The target is a DUF4254 domain-containing protein from Nocardia terpenica.

Target sequence: MCAHPLADWAYQLVVLHERSVPTVVEGNEIGCERVDLIRTIDTWTKRQAPQHRNGSALHTESLGSVVDRIAAAHVHAVHMLMTRPVAHACVHAAWHHLAELTDAYTDLVTEVCNGHRRLPDLDHLLR

Starting binder sequence: SERERARRRAEELLEELDEAGVDLDDPANRRERRMLERIVASGGRAADHEDNMDAILDAARELLQ

A model of the two together, with the target as the first chain:
Amino acid sequence: MCAHPLADWAYQLVVLHERSVPTVVEGNEIGCERVDLIRTIDTWTKRQAPQHRNGSALHTESLGSVVDRIAAAHVHAVHMLMTRPVAHACVHAAWHHLAELTDAYTDLVTEVCNGHRRLPDLDHLLR
Amino acid sequence: SERERARRRAEELLEELDEAGVDLDDPANRRERRMLERIVASGGRAADHEDNMDAILDAARELLQ
């Protein structure tokens, strides 16, 4: 019944990516909203993530940024499916890319939750 | 309907990949196959962004609880 907050923020990112396709000017305003959502996800993740182990590997991309990339890849994959001939290589490539990102996301969360990987703190760089 | 169109196009894509020699049983292609099969099985509903993002993130949500 209640959506998980991560899924809700991911859907909001999807909506923003759908709106950004038409124009560059609109894309600038949407980019600021995307950054705010990424920060929201990253702030939430810091509260949820367990303590990392000594020697944990630093992941180079924040979880919010990964979710944003998945949202963009999803919008693109559906667009290709609905607008291109299915035999065109771009359709398969779009869905394969989305699948790769989804698998990578799952692996990342697994390693963060078991303490073998830590997520970067990028908030100080965005001030 | 847009959902029925999505269902048909996902089914057609699965057929095209098989004809093109993409091994859909290969672990490298398993996630893509499952995503497309979900669209077919749901009558196109799984191409809706809200439902699909929830399903994509589902496997990881239990790990963050």
């Amino acid at each position: 019944m209640c959506a998980h907050p991560l899924a809700d923020w991911a859907y909001q990112l999807v909506v923003l990516h759908e709106r950004s396709v038409p124009t560059v000017v609109e894309g600038n305003e949407i980019g600021c909203e995307r950054v705010d959502l990424i920060r929201t996800i990253d702030t939430w993740t810091k509260r949820q993530a367990p303590q990392h182990r000594n020697g944990s590997a630093l992941h180079t991309e924040s979880l919010g940024s990964v979710v944003d990339r998945i949202a963009a890849a999803h919008v693109h994959a559906v667009h290709m499916l609905m607008t291109r001939p299915v035999a065109h290589a771009c359709v398969h490539a779009a869905w394969h890319h989305l699948a790769e990102l989804t698998d990578a996301y799952t692996d990342l969360v697994t390693e963060v939750c078991n303490g073998h990987r830590r997520l970067p703190d990028l908030d100080h760089l965005l001030r | 309907s847009e959902r029925e169109r999505a269902r048909r196009r996902a089914e057609e894509l699965l057929e095209e990949l098989d004809e093109a020699g993409v091994d859909l049983d290969d672990p490298a292609n398993r996630r893509e196959r499952r995503m497309l099969e979900r669209i077919v099985a749901s009558g196109g509903r799984a191409a809706d962004h809200e439902d699909n993002m929830d399903a994509i993130l589902d496997a990881a949500r239990e790990l963050l609880q």

All structures and rankings here are computed predictions of the interface, and none has been checked by experiment.

The first design makes the binder mutations E12K+R31H+A47T+L57F. On the target, E12 touches V86, R31 forms a salt bridge with D103, A47 grazes H74 and V78, and L57 rests against L6 and Y105. The design ranks about the same as the starting binder, which remains the running best. F57 reaches farther, to target A7, A10, V67 and I70, while H31 replaces the salt bridge with a hydrogen bond. Extra packing may offset a weaker charge interaction, though the effects cannot be separated.

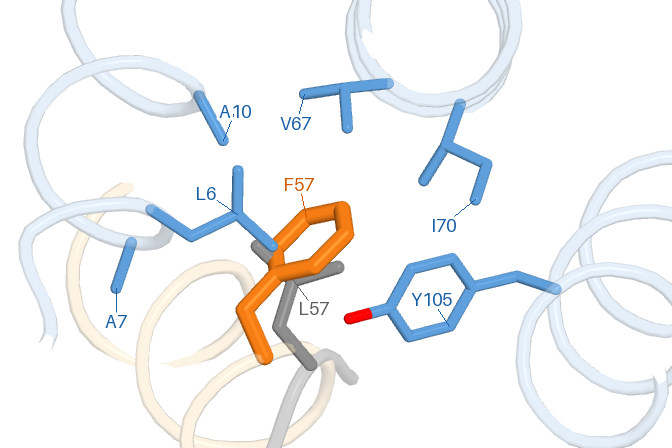
L57F is shown with the old side chain in gray, the new one in orange, and target L6, A7, A10, V67, I70 and Y105 in blue. These views use one predicted model apiece and draw its polar contacts as dashes; only those that persist from model to model count as bonds in the text.

R5M replaces an arginine in the binder's first helix that lies against target M82 and hydrogen-bonds to its backbone. The ranking is essentially unchanged, and the mutation is not kept. Methionine preserves the packing without the hydrogen bond, suggesting that this bond contributes little.

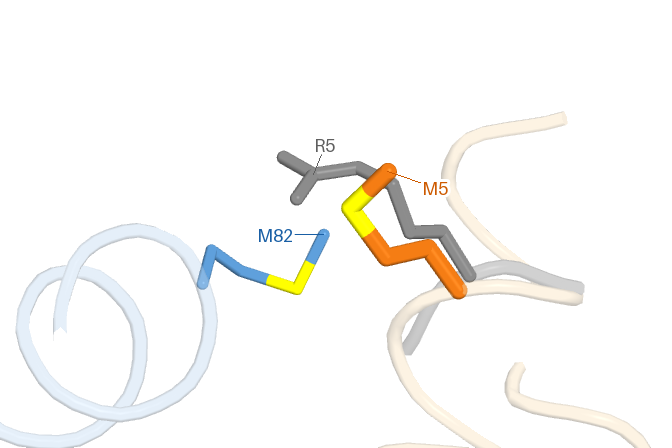
R5M is shown beside target M82.

In R5Q+E32G+L36F+I56V, R5 changes again, along with binder E32, which hydrogen-bonds to target H92 and touches W95 and H96. Binder L36 and I56 contact target W95 and T102, respectively. This design ranks far worse. Q5 and V56 retain their packing partners and F36 adds target H92, but G32 gives up nearly all of the glutamate's contacts. Glycine also tends to destabilize helices, making it a plausible but unproven cause.

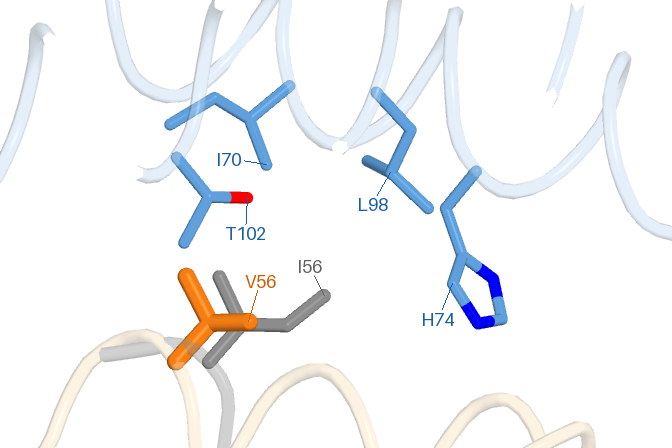
I56V is shown among target I70, H74, L98 and T102.

Next comes R9F+L36K+D54G+L63M. Binder R9 hydrogen-bonds to the target backbone at L81 and R84, L36 meets target W95, D54 meets target A7, and L63 meets target V109 and C113. The result ranks far worse, and its position on the target is too uncertain to assign contacts. Lost hydrogen bonds, a charge beside the tryptophan and a glycine within a helix could all contribute.

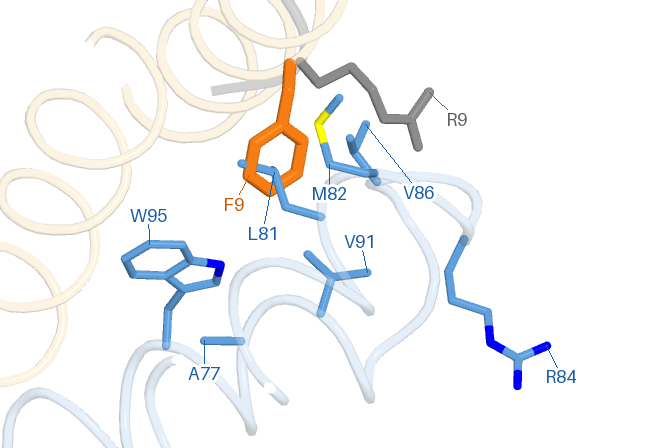
R9F, with the variant laid onto the earlier design's pose, is shown near target L81, M82, R84 and V86.

R9I+L17T+L36K+L57W revisits binder R9 and L36, and also changes the leucines that touch target H92 (binder L17) and target L6 and Y105 (binder L57). It too ranks far worse, with no reliable placement. Both this design and the previous one remove R9 and introduce K36, which casts suspicion on those changes without isolating either.

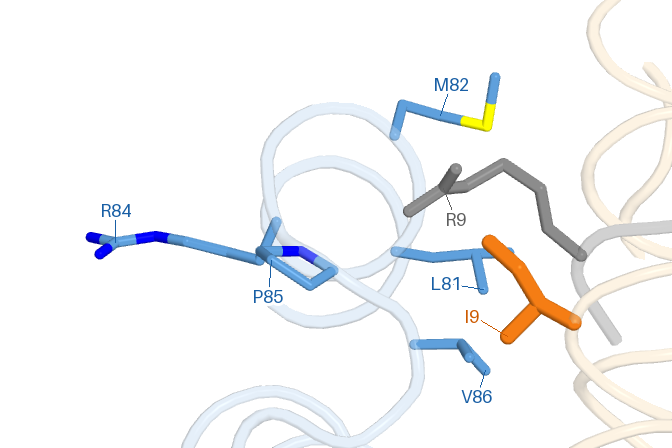
R9I is shown with target L81, M82, R84, P85 and V86.

N29A+M35F+M53L+R61E spans the binder's second and third helices. N29 grazes target H96, and M35 lies across target W95, L98, A99 and T102. M53 touches target V14, I70, A71 and H74, while R61 meets target H4. The design ranks better and becomes the running best, carrying all four mutations forward.

Binder A29 remains peripheral, and F35 covers the methionine's patch with a more rigid aromatic side chain. L53 now sits against target A10, Y11 and V14, and E61 gains a hydrogen bond to the backbone of target L6. That residue lies at the start of a helix, where exposed amide groups often suit a carboxylate. Elsewhere, binder D26 and A28 engage target H96. Any of these changes may underlie the gain.

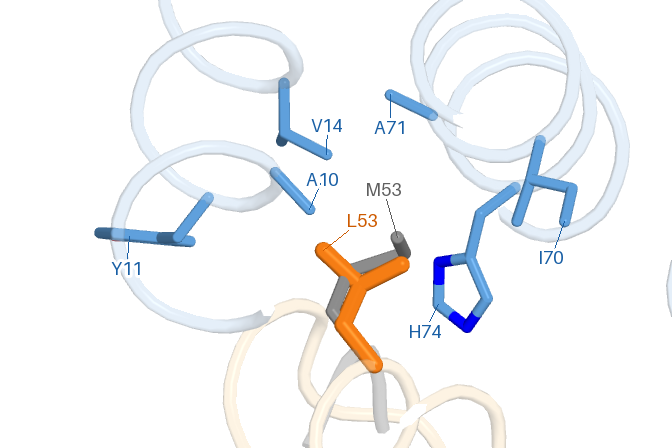
M53L is shown among target A10, Y11, V14, I70, A71 and H74.

On this background, A29D+E32Y+A60R+Q65R changes two peripheral binder residues, A29 and Q65, together with E32, the hydrogen-bond partner of target H92, and A60, which sits against target Y105 and V109. The combination ranks worse. Y32 touches target H92, W95 and H96 without the hydrogen bond, and R60 turns toward target H4 and L6. Binder L13 and L17 also lose target H92, so added bulk may be disturbing neighboring contacts.

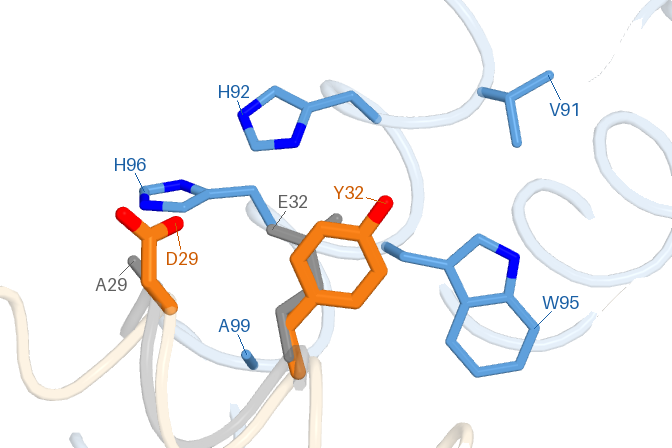
E32Y and A29D are shown near target H92, W95 and H96.

R31N alone replaces the binder arginine that runs along target A99 and T102 and pairs with D103. It ranks worse. Asparagine still hydrogen-bonds to target D103 but loses the salt bridge and the contact with T102. Arginine's charge and reach probably both matter here.

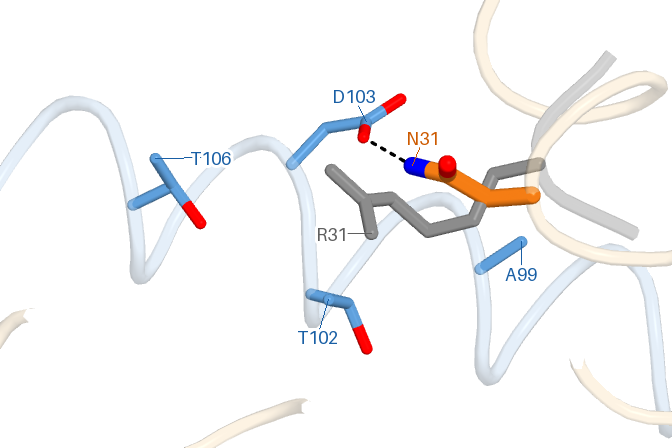
R31N is shown with target A99, T102, D103 and T106.

L36F+I39M+L57V+E62H alters two binder residues against target W95, L36 and I39. It also changes L57, which meets target L6, A7 and Y105, and E62, which touches target H4. The design ranks worse than the running best. The binder shifts: F36 and M39 retain target W95, H62 moves to target C113, and V57 keeps only target A7. Valine is shorter and less suited to a helix than leucine, which may explain part of the decline.

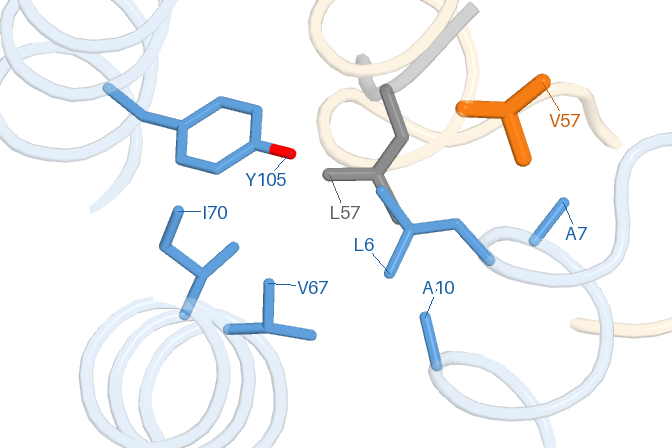
L57V is shown among target L6, A7, A10, V67, I70 and Y105.

L36W enlarges only the binder leucine beside target W95. Again the design ranks worse, although the new tryptophan keeps that contact and adds target H92. The contacts do not explain the drop; the large ring may fit awkwardly.

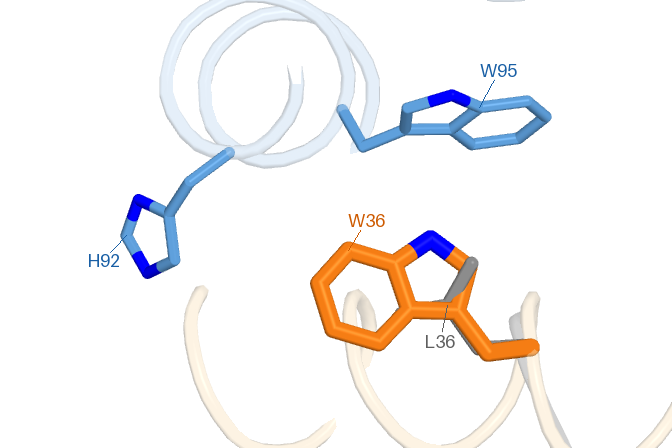
L36W is shown beside target H92 and W95.

D54S changes an aspartate in the binder's third helix that now only brushes target A7. This design ranks better, so S54 joins the running best. Serine makes equally little contact, and binder L63 loses target V109, so packing offers no explanation. One possibility is that removing a negative charge helps near target D8.

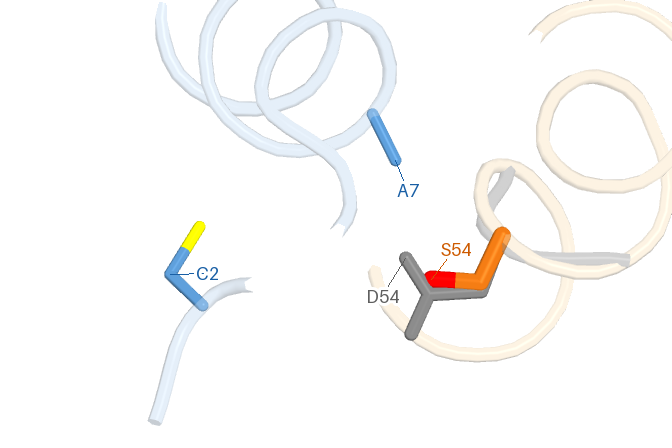
D54S is shown near target C2 and A7.

A28V adds bulk where the binder's second helix meets target H96, A99 and E100. The valine version ranks worse. It touches the same residues, but the hydrogen bond from binder D26 to target H96 disappears. A branched side chain may prevent the close approach that alanine allows.

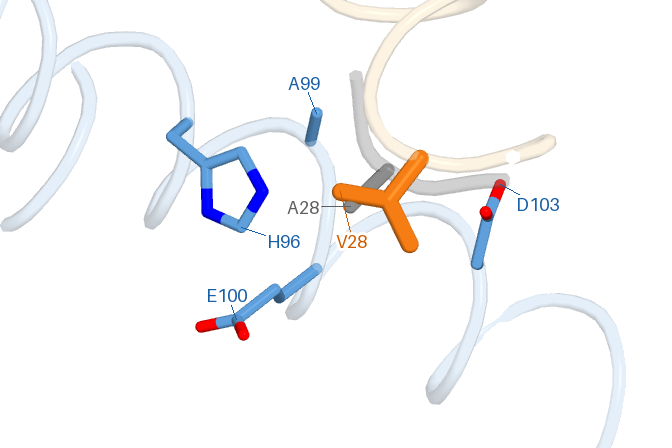
A28V is shown with target H96, A99, E100 and D103.

L13V+F35W+N52S+L64F involves all three binder helices. L13 contacts target V86, V91 and H92, and F35 covers the patch from target W95 to T102. N52 hydrogen-bonds to target H74, and L64 touches target W44, V109 and C113. Together the mutations rank far worse. S52 keeps the hydrogen bond and F64 spreads across more surface, but V13 retains only target V86, and W35 trades target A99 and T102 for H74. These packing losses may outweigh any gain at the helix end.

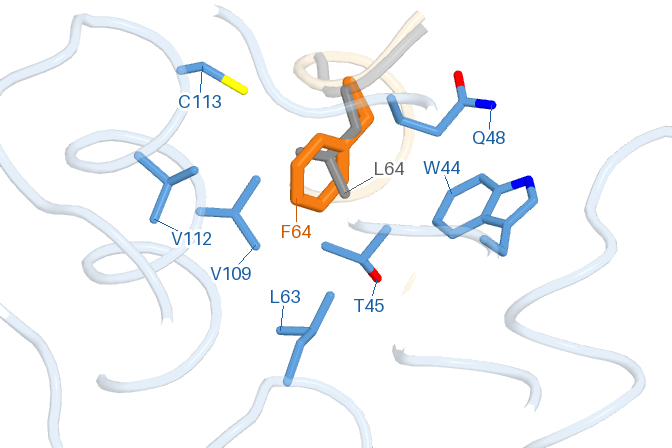
L64F is shown among target W44, Q48, L63, V109 and C113.

R7E+F35H+H49F+A60R revisits binder F35 and A60 and changes R7, which has no consistent target partner. Binder H49 hydrogen-bonds to target E18 and H74 while nestling against Y11, V14, V75 and V78. The design ranks worse. E7 stays out of contact and R60 retains target Y105 and V109, but H35 keeps only target W95. F49 keeps only target V14 and H74, and its ring cannot make histidine's hydrogen bonds. The two ring swaps likely put polarity where packing is needed and remove it where it is useful.

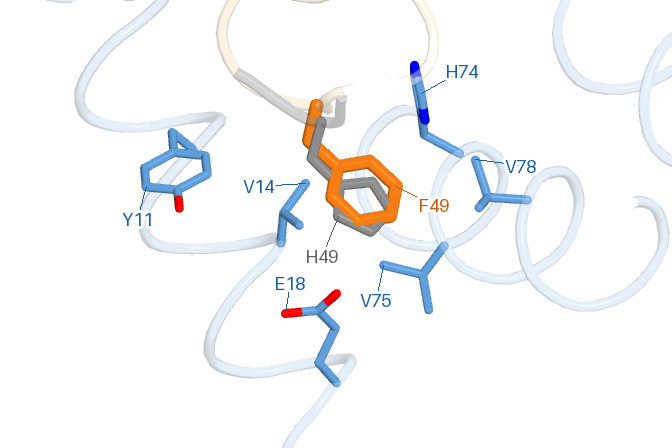
H49F is shown with target Y11, V14, E18, H74, V75 and V78.

A10N+E12M+R31H+L57P changes binder A10, which skims target L81, and E12, beside target V86. It also replaces R31, paired with target D103, and L57, which touches target A7 and makes a backbone hydrogen bond to Y105. This set ranks far worse. In a shifted pose, N10 reaches target W95 and M12 retains V86, while H31 lacks the salt bridge and P57 loses target Y105. Since R31H also appeared in a design that ranked level, proline disrupting the third helix is a likelier cause.

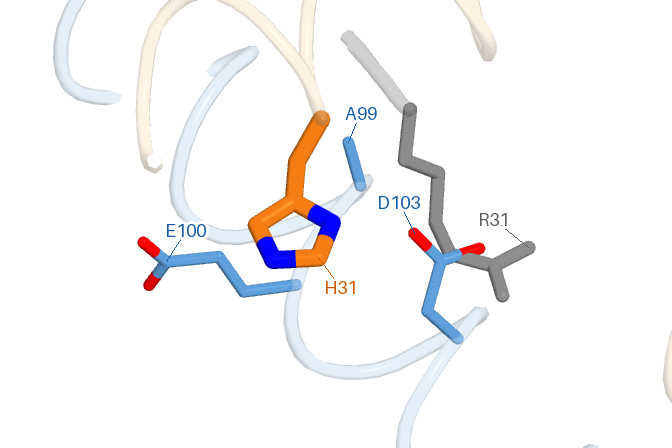
R31H, with the old binder laid onto the new pose, is shown near target A99, E100 and D103.

In A28L+L36V+A47S+L53D, binder A28 starts against target H96, A99 and E100, and L53 against target A10, Y11 and V14. L36 now only skims target W95, as A47 does target H74 and V78. The design ranks far worse. The binder moves, with L28 adding target D103, V36 touching target W95 and S47 grazing target E18. D53 has no consistent contact, and the hydrogen bonds from binder D26 to target H96 and from binder H49 to target H74 are lost. A charge facing a largely nonpolar patch is a likely cause, perhaps compounded by bulk at position 28.

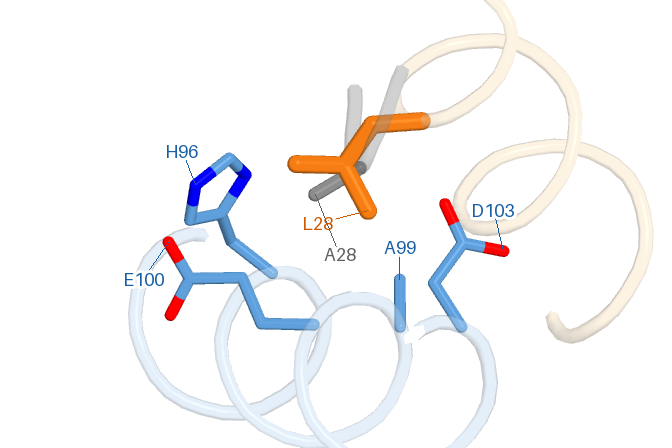
A28L is shown with target H96, A99, E100 and D103.

The overall best design carries N29A+M35F+M53L+D54S+R61E. It ranks far better than the starting binder, and its interface is predicted with confidence.

Final binder sequence: SERERARRRAEELLEELDEAGVDLDDPAARRERRFLERIVASGGRAADHEDNLSAILDAAEELLQ

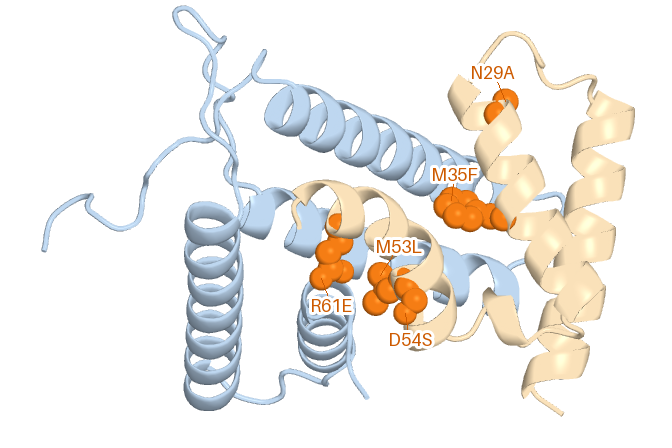
The final complex is shown with the target in pale blue, the binder in pale orange, and side chains that differ from the start as orange spheres.

The predictions favor a binder that covers this target's nonpolar patches with well-fitted hydrophobic side chains: F35 against target W95, L98, A99 and T102, L53 against target A10, Y11 and V14, and L57 against target A7 and Y105. Around them they favor specific polar partners: R31 for target D103, E32 for target H92, H49 for target E18 and H74, and R9 and E61 for the target backbone. Single mutations support a long, positive side chain at binder position 31, alanine over valine at 28, leucine over tryptophan at 36 and serine over aspartate at 54, while position 5 tolerates methionine.

The other preferences come from combined mutations and are less certain. On that evidence, the predictions favor keeping charge away from binder positions 36 and 53, keeping glycine and proline out of the contacting helices, and preserving existing hydrogen bonds at positions 32 and 49 instead of trading them for larger rings.